The target is a bacterial Uma2 family endonuclease.

Target sequence: MAMAEMMVVKPKMTEEEFIKLPDDGRKYELVDGEAKEVPAGVRHDAIVMRIGYLMYPFAEKVGFLCASSAGFRMVTGNIRSPDVSLVLKGRLPEGQLPEGFMDGAPDLAIEVISPNEDWAELGRKIGEYFMSGAKQVWLVDPQAKTVTIYKSLTDVKVLHAEEEVTGGDLLPELRCKVADLISLP

Starting minibinder: NKEEEERIESFIVFILGGAVEIFLNEENPSDELKRELIEAIEKVLEKASERAKPELRKFLEEVKSK

The two are predicted to dock like this:
Amino acid sequence: MAMAEMMVVKPKMTEEEFIKLPDDGRKYELVDGEAKEVPAGVRHDAIVMRIGYLMYPFAEKVGFLCASSAGFRMVTGNIRSPDVSLVLKGRLPEGQLPEGFMDGAPDLAIEVISPNEDWAELGRKIGEYFMSGAKQVWLVDPQAKTVTIYKSLTDVKVLHAEEEVTGGDLLPELRCKVADLISLP
Amino acid sequence: NKEEEERIESFIVFILGGAVEIFLNEENPSDELKRELIEAIEKVLEKASERAKPELRKFLEEVKSK
């Protein structure tokens, strides 16, 4: 065995190994063969639930809205779990979600930005979503009070608190203020 | 709002970097994927600040060479 092969970094975790990890109450993604903790606080989770609440009546007409625990298999072999995901019914055989992880990115991935966000890794993740078939990615920034909508790798629009997010072809009839997505009573 | 524009540009470069990395690691990338990625990089490069151009040109060369 060549010395260089023996110096290779630790073995990459498989999807099967990832599924079998003990439940310690934390959220993980499988990234480059490692279970990477995705930090989430109570405020973050409440905003995720509010986004889901506001979108659900429109999303259920076109597909399935998934919360933070859904796993999506990227072309890289990574397993990502966006904070909120939309899977369009039309892409599904028999219109049915799989029992386990979904192949490919969701049609819409929504990420709620955390205070200590690693922006380089977030950018890499957004690239990964588009390379794995996402149609849009939304970044919800509660601190900046913005929603940034990516319709492609290069088509970006920043919406501020009093501006409206519209669903367009993806979520017909969805229209709500940025402020409403991030407002906690 | 110059600071917001620079931040958005830097983040787009991170996004493209992620996509380029994935493309370069593909064993048999499709010609269609290659064309789409080149087009995306060129589109950003057309309006890029001088600060962002060197890295965008590097991405473009890497993708074209694959």

Every structure and binding outcome here is a computed prediction, not a measurement.

Trial 1 mutates the binder's Ile12 to Leu and Glu62 to Gln. On this prediction, the pair would make binding stronger. In helix 1, Ile12 grazes the target's Leu153 and Val156, while leucine brushes Tyr150, Leu153 and Thr154. Position 62, in helix 3, makes no lasting contact either way. Leucine's shape may fit better, but such light contacts explain little. This variant becomes the template, the design that receives new mutations.

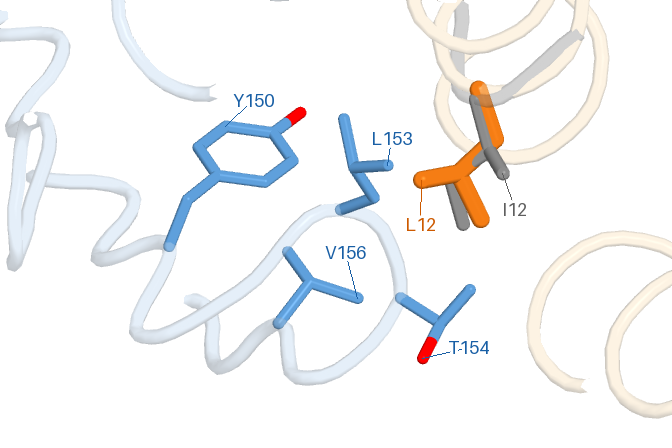
Ile12 to Leu, with the old side chain gray, the new one orange, and target residues Tyr150, Leu153, Thr154 and Val156 blue. In every panel, a dashed line is a polar contact in that particular model; the description keeps to bonds found in a majority of the models.

Trial 2 changes Ile8 to Val and Phe14 to Tyr, both in helix 1. Incorporating them is predicted to boost affinity. Position 8 shifts from the target's Val158 to Val156, and the binder's Glu4 settles against Val158. Tyr14 keeps the ring's contacts with target Trp119, Ala120 and Gly123. The smaller valine may let the helix's start sit closer, though either mutation could be responsible. Both enter the template.

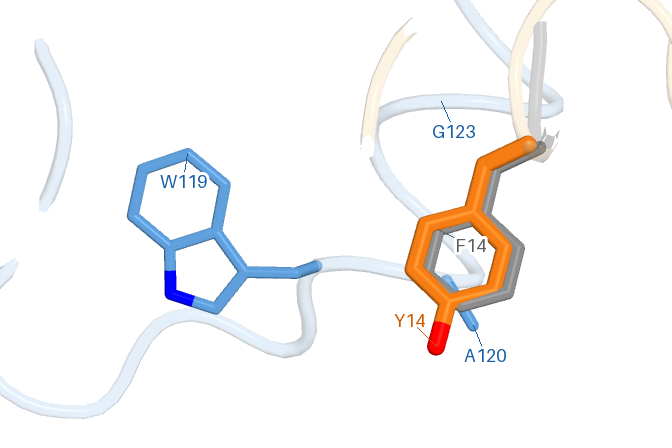
Phe14 to Tyr, beside target Trp119, Ala120 and Gly123.

Trial 3 changes Phe11 to Tyr and Glu21 to Arg in helix 1. According to the structural model, they greatly decrease binding, leaving no reliable bound arrangement. In the template, Phe11 nestles among target Trp119, Leu122, Gly123, Ile126, Leu139 and Tyr150, and Glu21 forms a salt bridge with target Arg124. A hydroxyl in that greasy pocket could be costly, as could facing positive charges. The template stands.

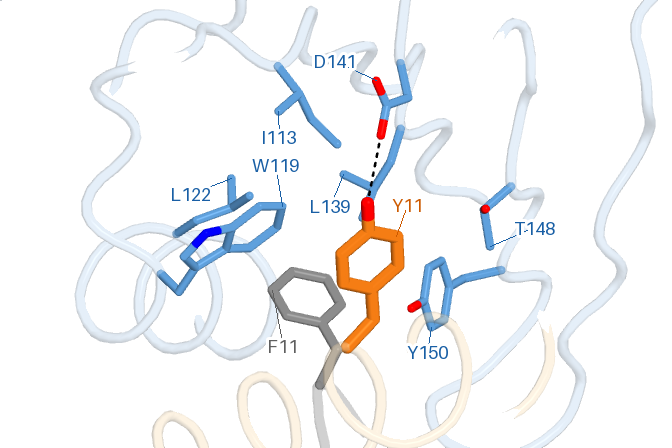
Phe11 to Tyr, among target residues including Trp119, Leu122, Leu139 and Tyr150.

Trial 4 mutates Glu4 to Ser in helix 1 and Leu37 to Met in helix 2. For this binder, the pair hinders predicted binding. Serine gives up glutamate's packing against target Val158 and its hydrogen bond to His160, and the binder's Val8 leaves Val156. Position 37 trades a light touch on target Leu153 for packing against Met131, apparently too little compensation. Neither mutation is kept.

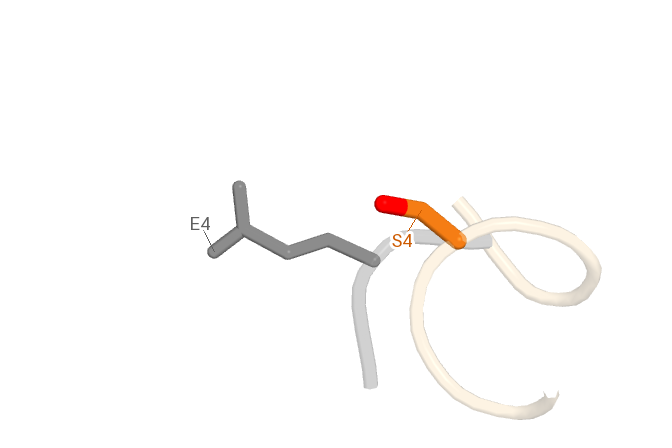
Glu4 to Ser, with the old binder overlaid on the new pose and no target residue near enough to draw.

Trial 5 changes Leu12 to Ala and Ile22 to Leu in helix 1. Here the mutations sharply lower computed binding. Alanine no longer reaches the target, and Leu22 keeps target Thr76 and Glu128 but loses Met131. The binder's Glu4, Val8 and Val44 also lose their packing, while its Ala40 meets target Leu153, suggesting that the whole binder shifts. The template is unchanged.

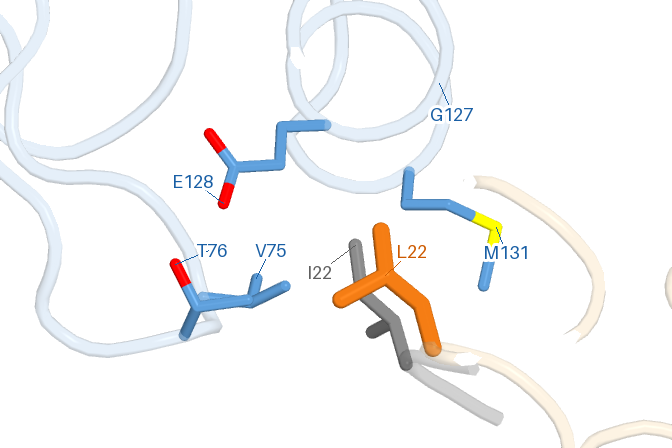
Ile22 to Leu, near target residues including Thr76, Glu128 and Met131.

Trial 6 mutates Phe59 to Leu and Glu61 to Ala. On this prediction, binding would be about the same. Both lie in helix 3 and make no persistent target contact before or after, which probably explains the indifference. Neither is adopted.

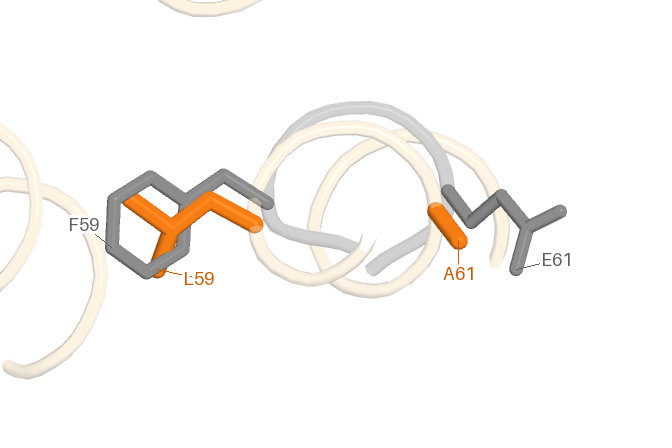
Phe59 to Leu and Glu61 to Ala, with no target residue close enough to show.

Trial 7 changes Phe11 to Ile and Ile22 to Arg. Incorporating them is expected to reduce affinity severely, and the binder cannot be placed with confidence. Isoleucine removes the ring from the pocket by target Trp119, while arginine puts a long, charged chain where Ile22 lies against target Thr76, Glu128 and Met131. Either could spoil the fit, and both are dropped.

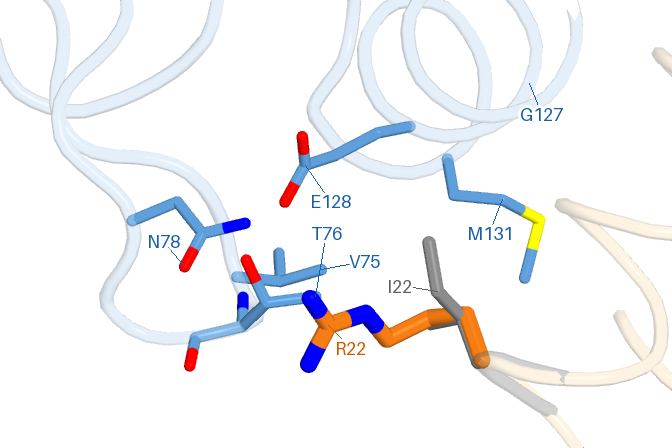
Ile22 to Arg, overlaid on the earlier pose near target Thr76, Glu128 and Met131.

Trial 8 combines Leu12 to Ala with Ile15 to Phe, also in helix 1. According to the structural model, binding decreases steeply, and no dependable pose emerges. Ile15 fits against target Gly123, Ile126 and Tyr150, where a rigid ring may be too bulky. Ala12 also appears in trial 5, however, so it may share the blame. The template stays.

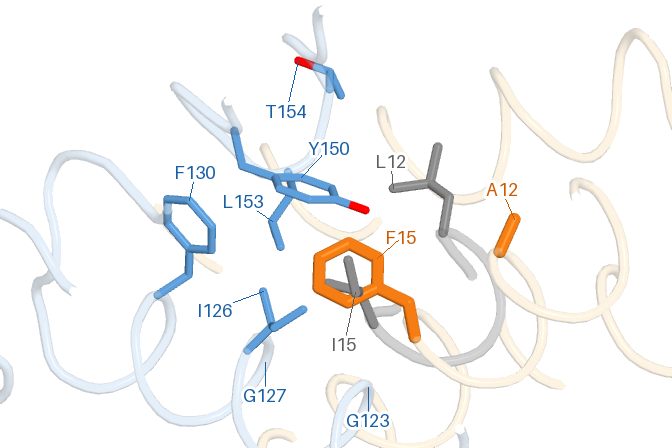
Ile15 to Phe and Leu12 to Ala, with target residues including Gly123, Ile126, Tyr150 and Leu153.

Trial 9 shortens Ile15 to Val and Glu21 to Asp. For this binder, the pair is roughly neutral for predicted binding. Valine still reaches target Gly123, Ile126 and Tyr150, so a smaller branched chain seems sufficient. Asp21 loses the salt bridge to target Arg124, and the binder's Val8 slips off Val156, without evident net cost. Neither mutation is carried forward.

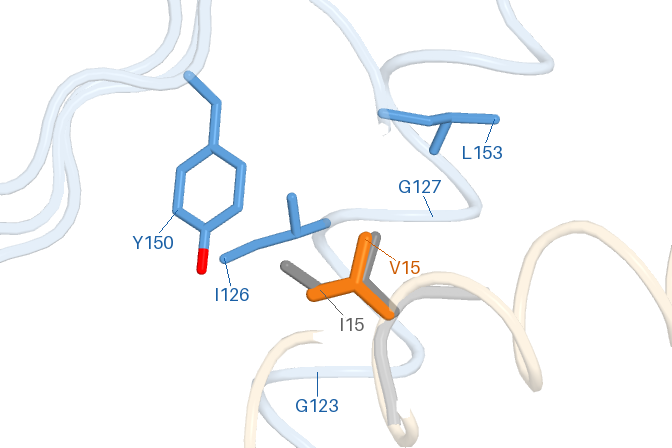
Ile15 to Val, facing target residues including Gly123, Ile126 and Tyr150.

Trial 10 changes Glu4 to Phe and returns Val8 to Ile. Here the pair lowers modelled binding. Neither new side chain holds on to the target, so the contacts with its Val156, Val158 and His160 disappear. Phenylalanine cannot replace glutamate's hydrogen bond, and the added bulk may push this end of the helix away. The template keeps Glu4 and Val8.

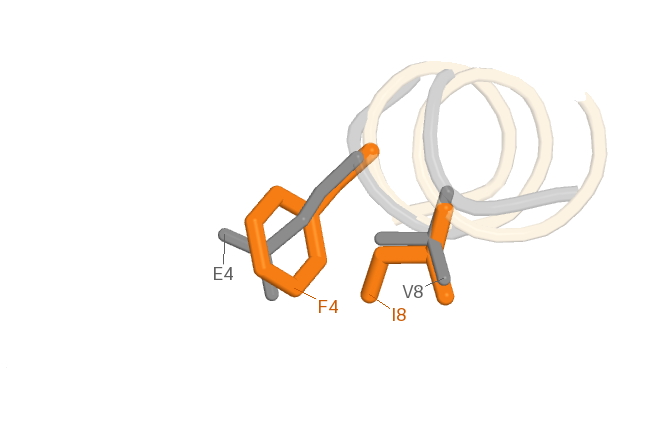
Glu4 to Phe and Val8 to Ile, with the old binder overlaid on the new pose and no target residue within drawing range.

Trial 11 pairs Glu5 to Ala, in helix 1, with Glu21 to Asp. On this prediction, they would make binding little different. Position 5 has no steady partner in either form, and Asp21 again falls short of target Arg124. Together with trial 9, this suggests that the salt bridge contributes little. The template is retained.

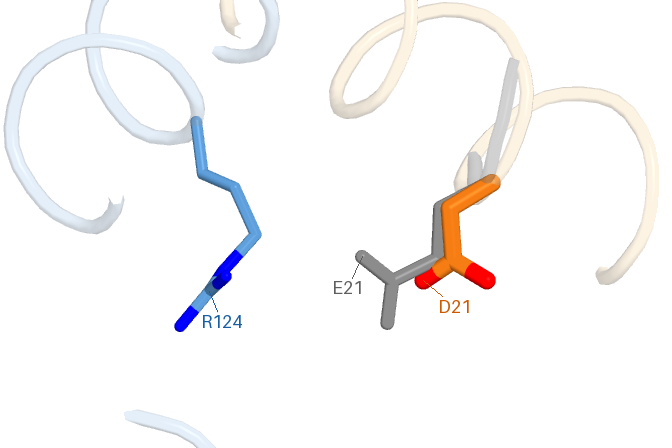
Glu21 to Asp, shown with target Arg124.

Trial 12 mutates Phe11 to Met and Leu12 to His. Incorporating both is not expected to alter affinity appreciably. Met11 keeps only Trp119 and Leu122 of the target pocket. His12 replaces leucine's glancing contacts with packing against target Leu153 and Thr154 and a hydrogen bond to the Leu153 backbone. A gain at one position may offset a loss at the other. Neither joins the template.

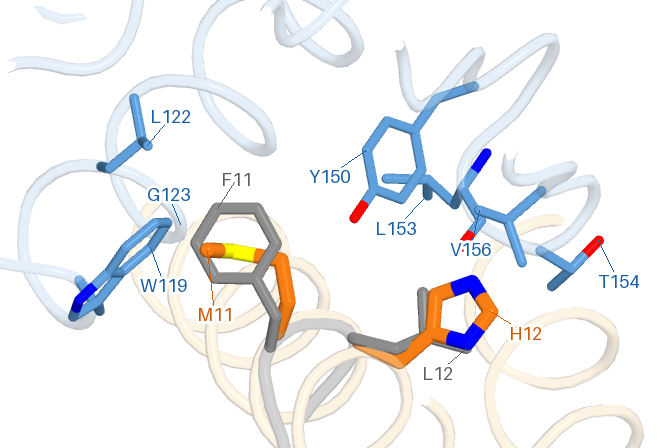
Phe11 to Met and Leu12 to His, with target residues including Trp119, Leu122, Leu153 and Thr154.

Trial 13 returns Leu12 to Ile and changes Phe23 to His in helix 1. According to the structural model, this decreases binding by a wide margin. Ile12 loses leucine's light contacts, and the binder's Glu4 and Val8 let go of the target. His23 skims target Met131 much as phenylalanine does. The result fits trial 1 in suggesting that leucine suits position 12 better than isoleucine, though neither trial isolates it. Both mutations are discarded.

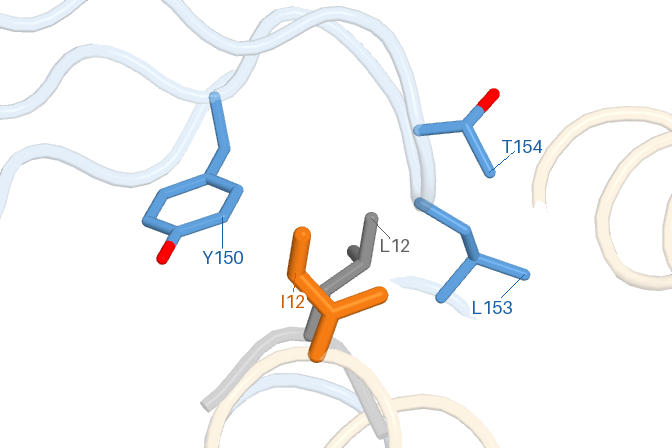
Leu12 to Ile, alongside target Tyr150, Leu153 and Thr154.

Trial 14 changes Ile15 to Leu and Gly18 to Glu in helix 1. For this binder, they strongly hinder predicted binding. Leu15 keeps isoleucine's partners, Glu18 rests against target Arg124, which glycine only grazes, and the binder's Tyr14 gains a hydrogen bond to the target's Ala120 backbone. Yet Glu4 and Val8 disengage, so the new shapes in mid-helix may lever its start away. The template remains.

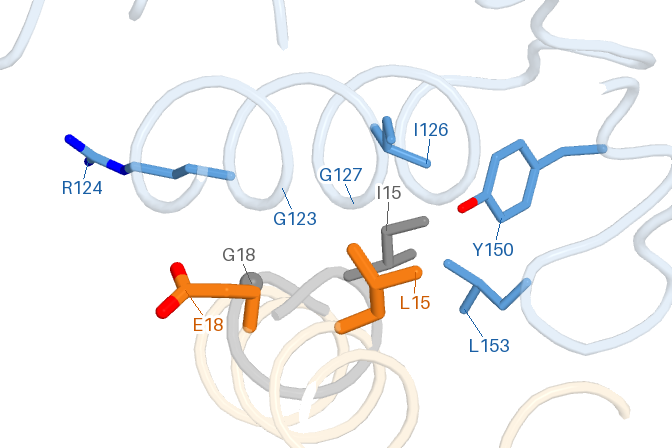
Ile15 to Leu and Gly18 to Glu, with target residues including Gly123, Arg124, Ile126 and Tyr150.

Trial 15 mutates Phe23 to Tyr and, in helix 2, Leu33 to Val. Here computed binding holds about steady. Position 23 still skims target Met131 and position 33 still presses against it, so this patch seems to tolerate conservative swaps. Neither is taken up.

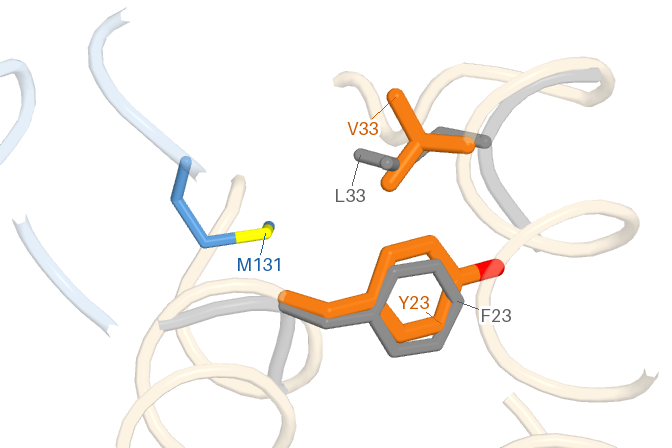
Leu33 to Val and Phe23 to Tyr, around target Met131.

Trial 16 changes Gly18 to Ser and, in the loop after helix 1, Glu26 to Met. On this prediction, the mutations would strengthen binding. Ser18 turns a faint contact with target Arg124 into a hydrogen bond to its backbone. Met26 lies against target Val75, a nonpolar partner that glutamate does not engage. The binder's Leu12 now packs against Tyr150 and its Tyr14 hydrogen-bonds to the Ala120 backbone. These gains apparently outweigh Phe11 losing target Leu139 and Tyr150, and Tyr14 losing Trp119. Both mutations enter the template.

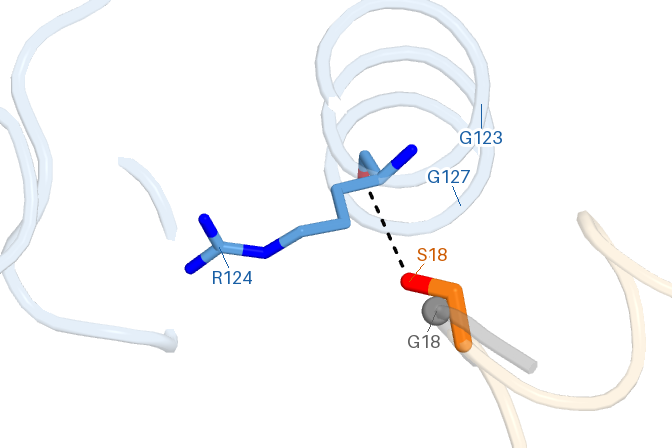
Gly18 to Ser, next to target Gly123, Arg124 and Gly127.

That template is the best design overall, with a confidently modelled interface and far stronger predicted binding than the start. It carries Val8, Leu12, Tyr14, Ser18, Met26 and Gln62.

Final sequence: NKEEEERVESFLVYILGSAVEIFLNMENPSDELKRELIEAIEKVLEKASERAKPELRKFLEQVKSK

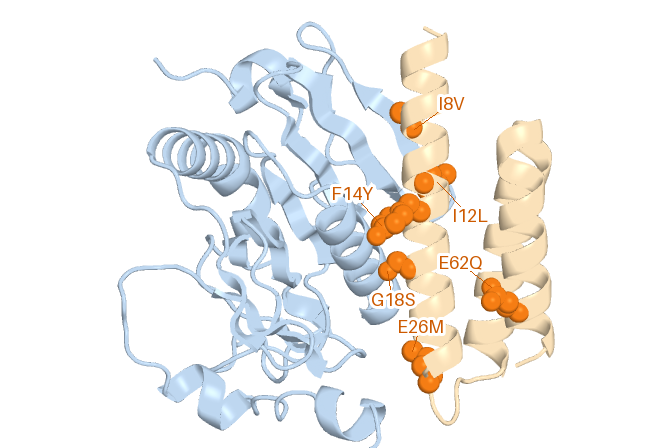
The final complex, with the target pale blue, the binder pale orange, and side chains that differ from the start as orange spheres.

The predictions favor a largely hydrophobic face on helix 1, laid along the target's Trp119 to Met131 and beside Tyr150 and Leu153. Because mutations come in pairs, individual preferences are inferences. The binder's central contacts favor Phe at 11, Ile or Val at 15 and Ile at 22, supported by Leu12, an aromatic ring at 14, Leu16 and Ala19. Met11 is tolerated alongside His12. At one end, Glu4 and Val8 hold the target's Val156, Val158 and His160. Farther along, a small hydrogen-bonding side chain at 18 and a nonpolar one at 26 are favored together, while helix 2 adds Leu33 against target Met131, and Lys43 and Val44 against Thr154.

The salt bridge from position 21 appears dispensable, as do Glu5, Phe59 and Glu61. The predictions disfavor the variants that replace Glu4 or carry Tyr or Ile at 11, Ala or Ile at 12, Phe at 15, Leu15 with Glu18, or Leu or Arg at 22. Above all, they favor new contacts that leave the start of helix 1 seated on the target.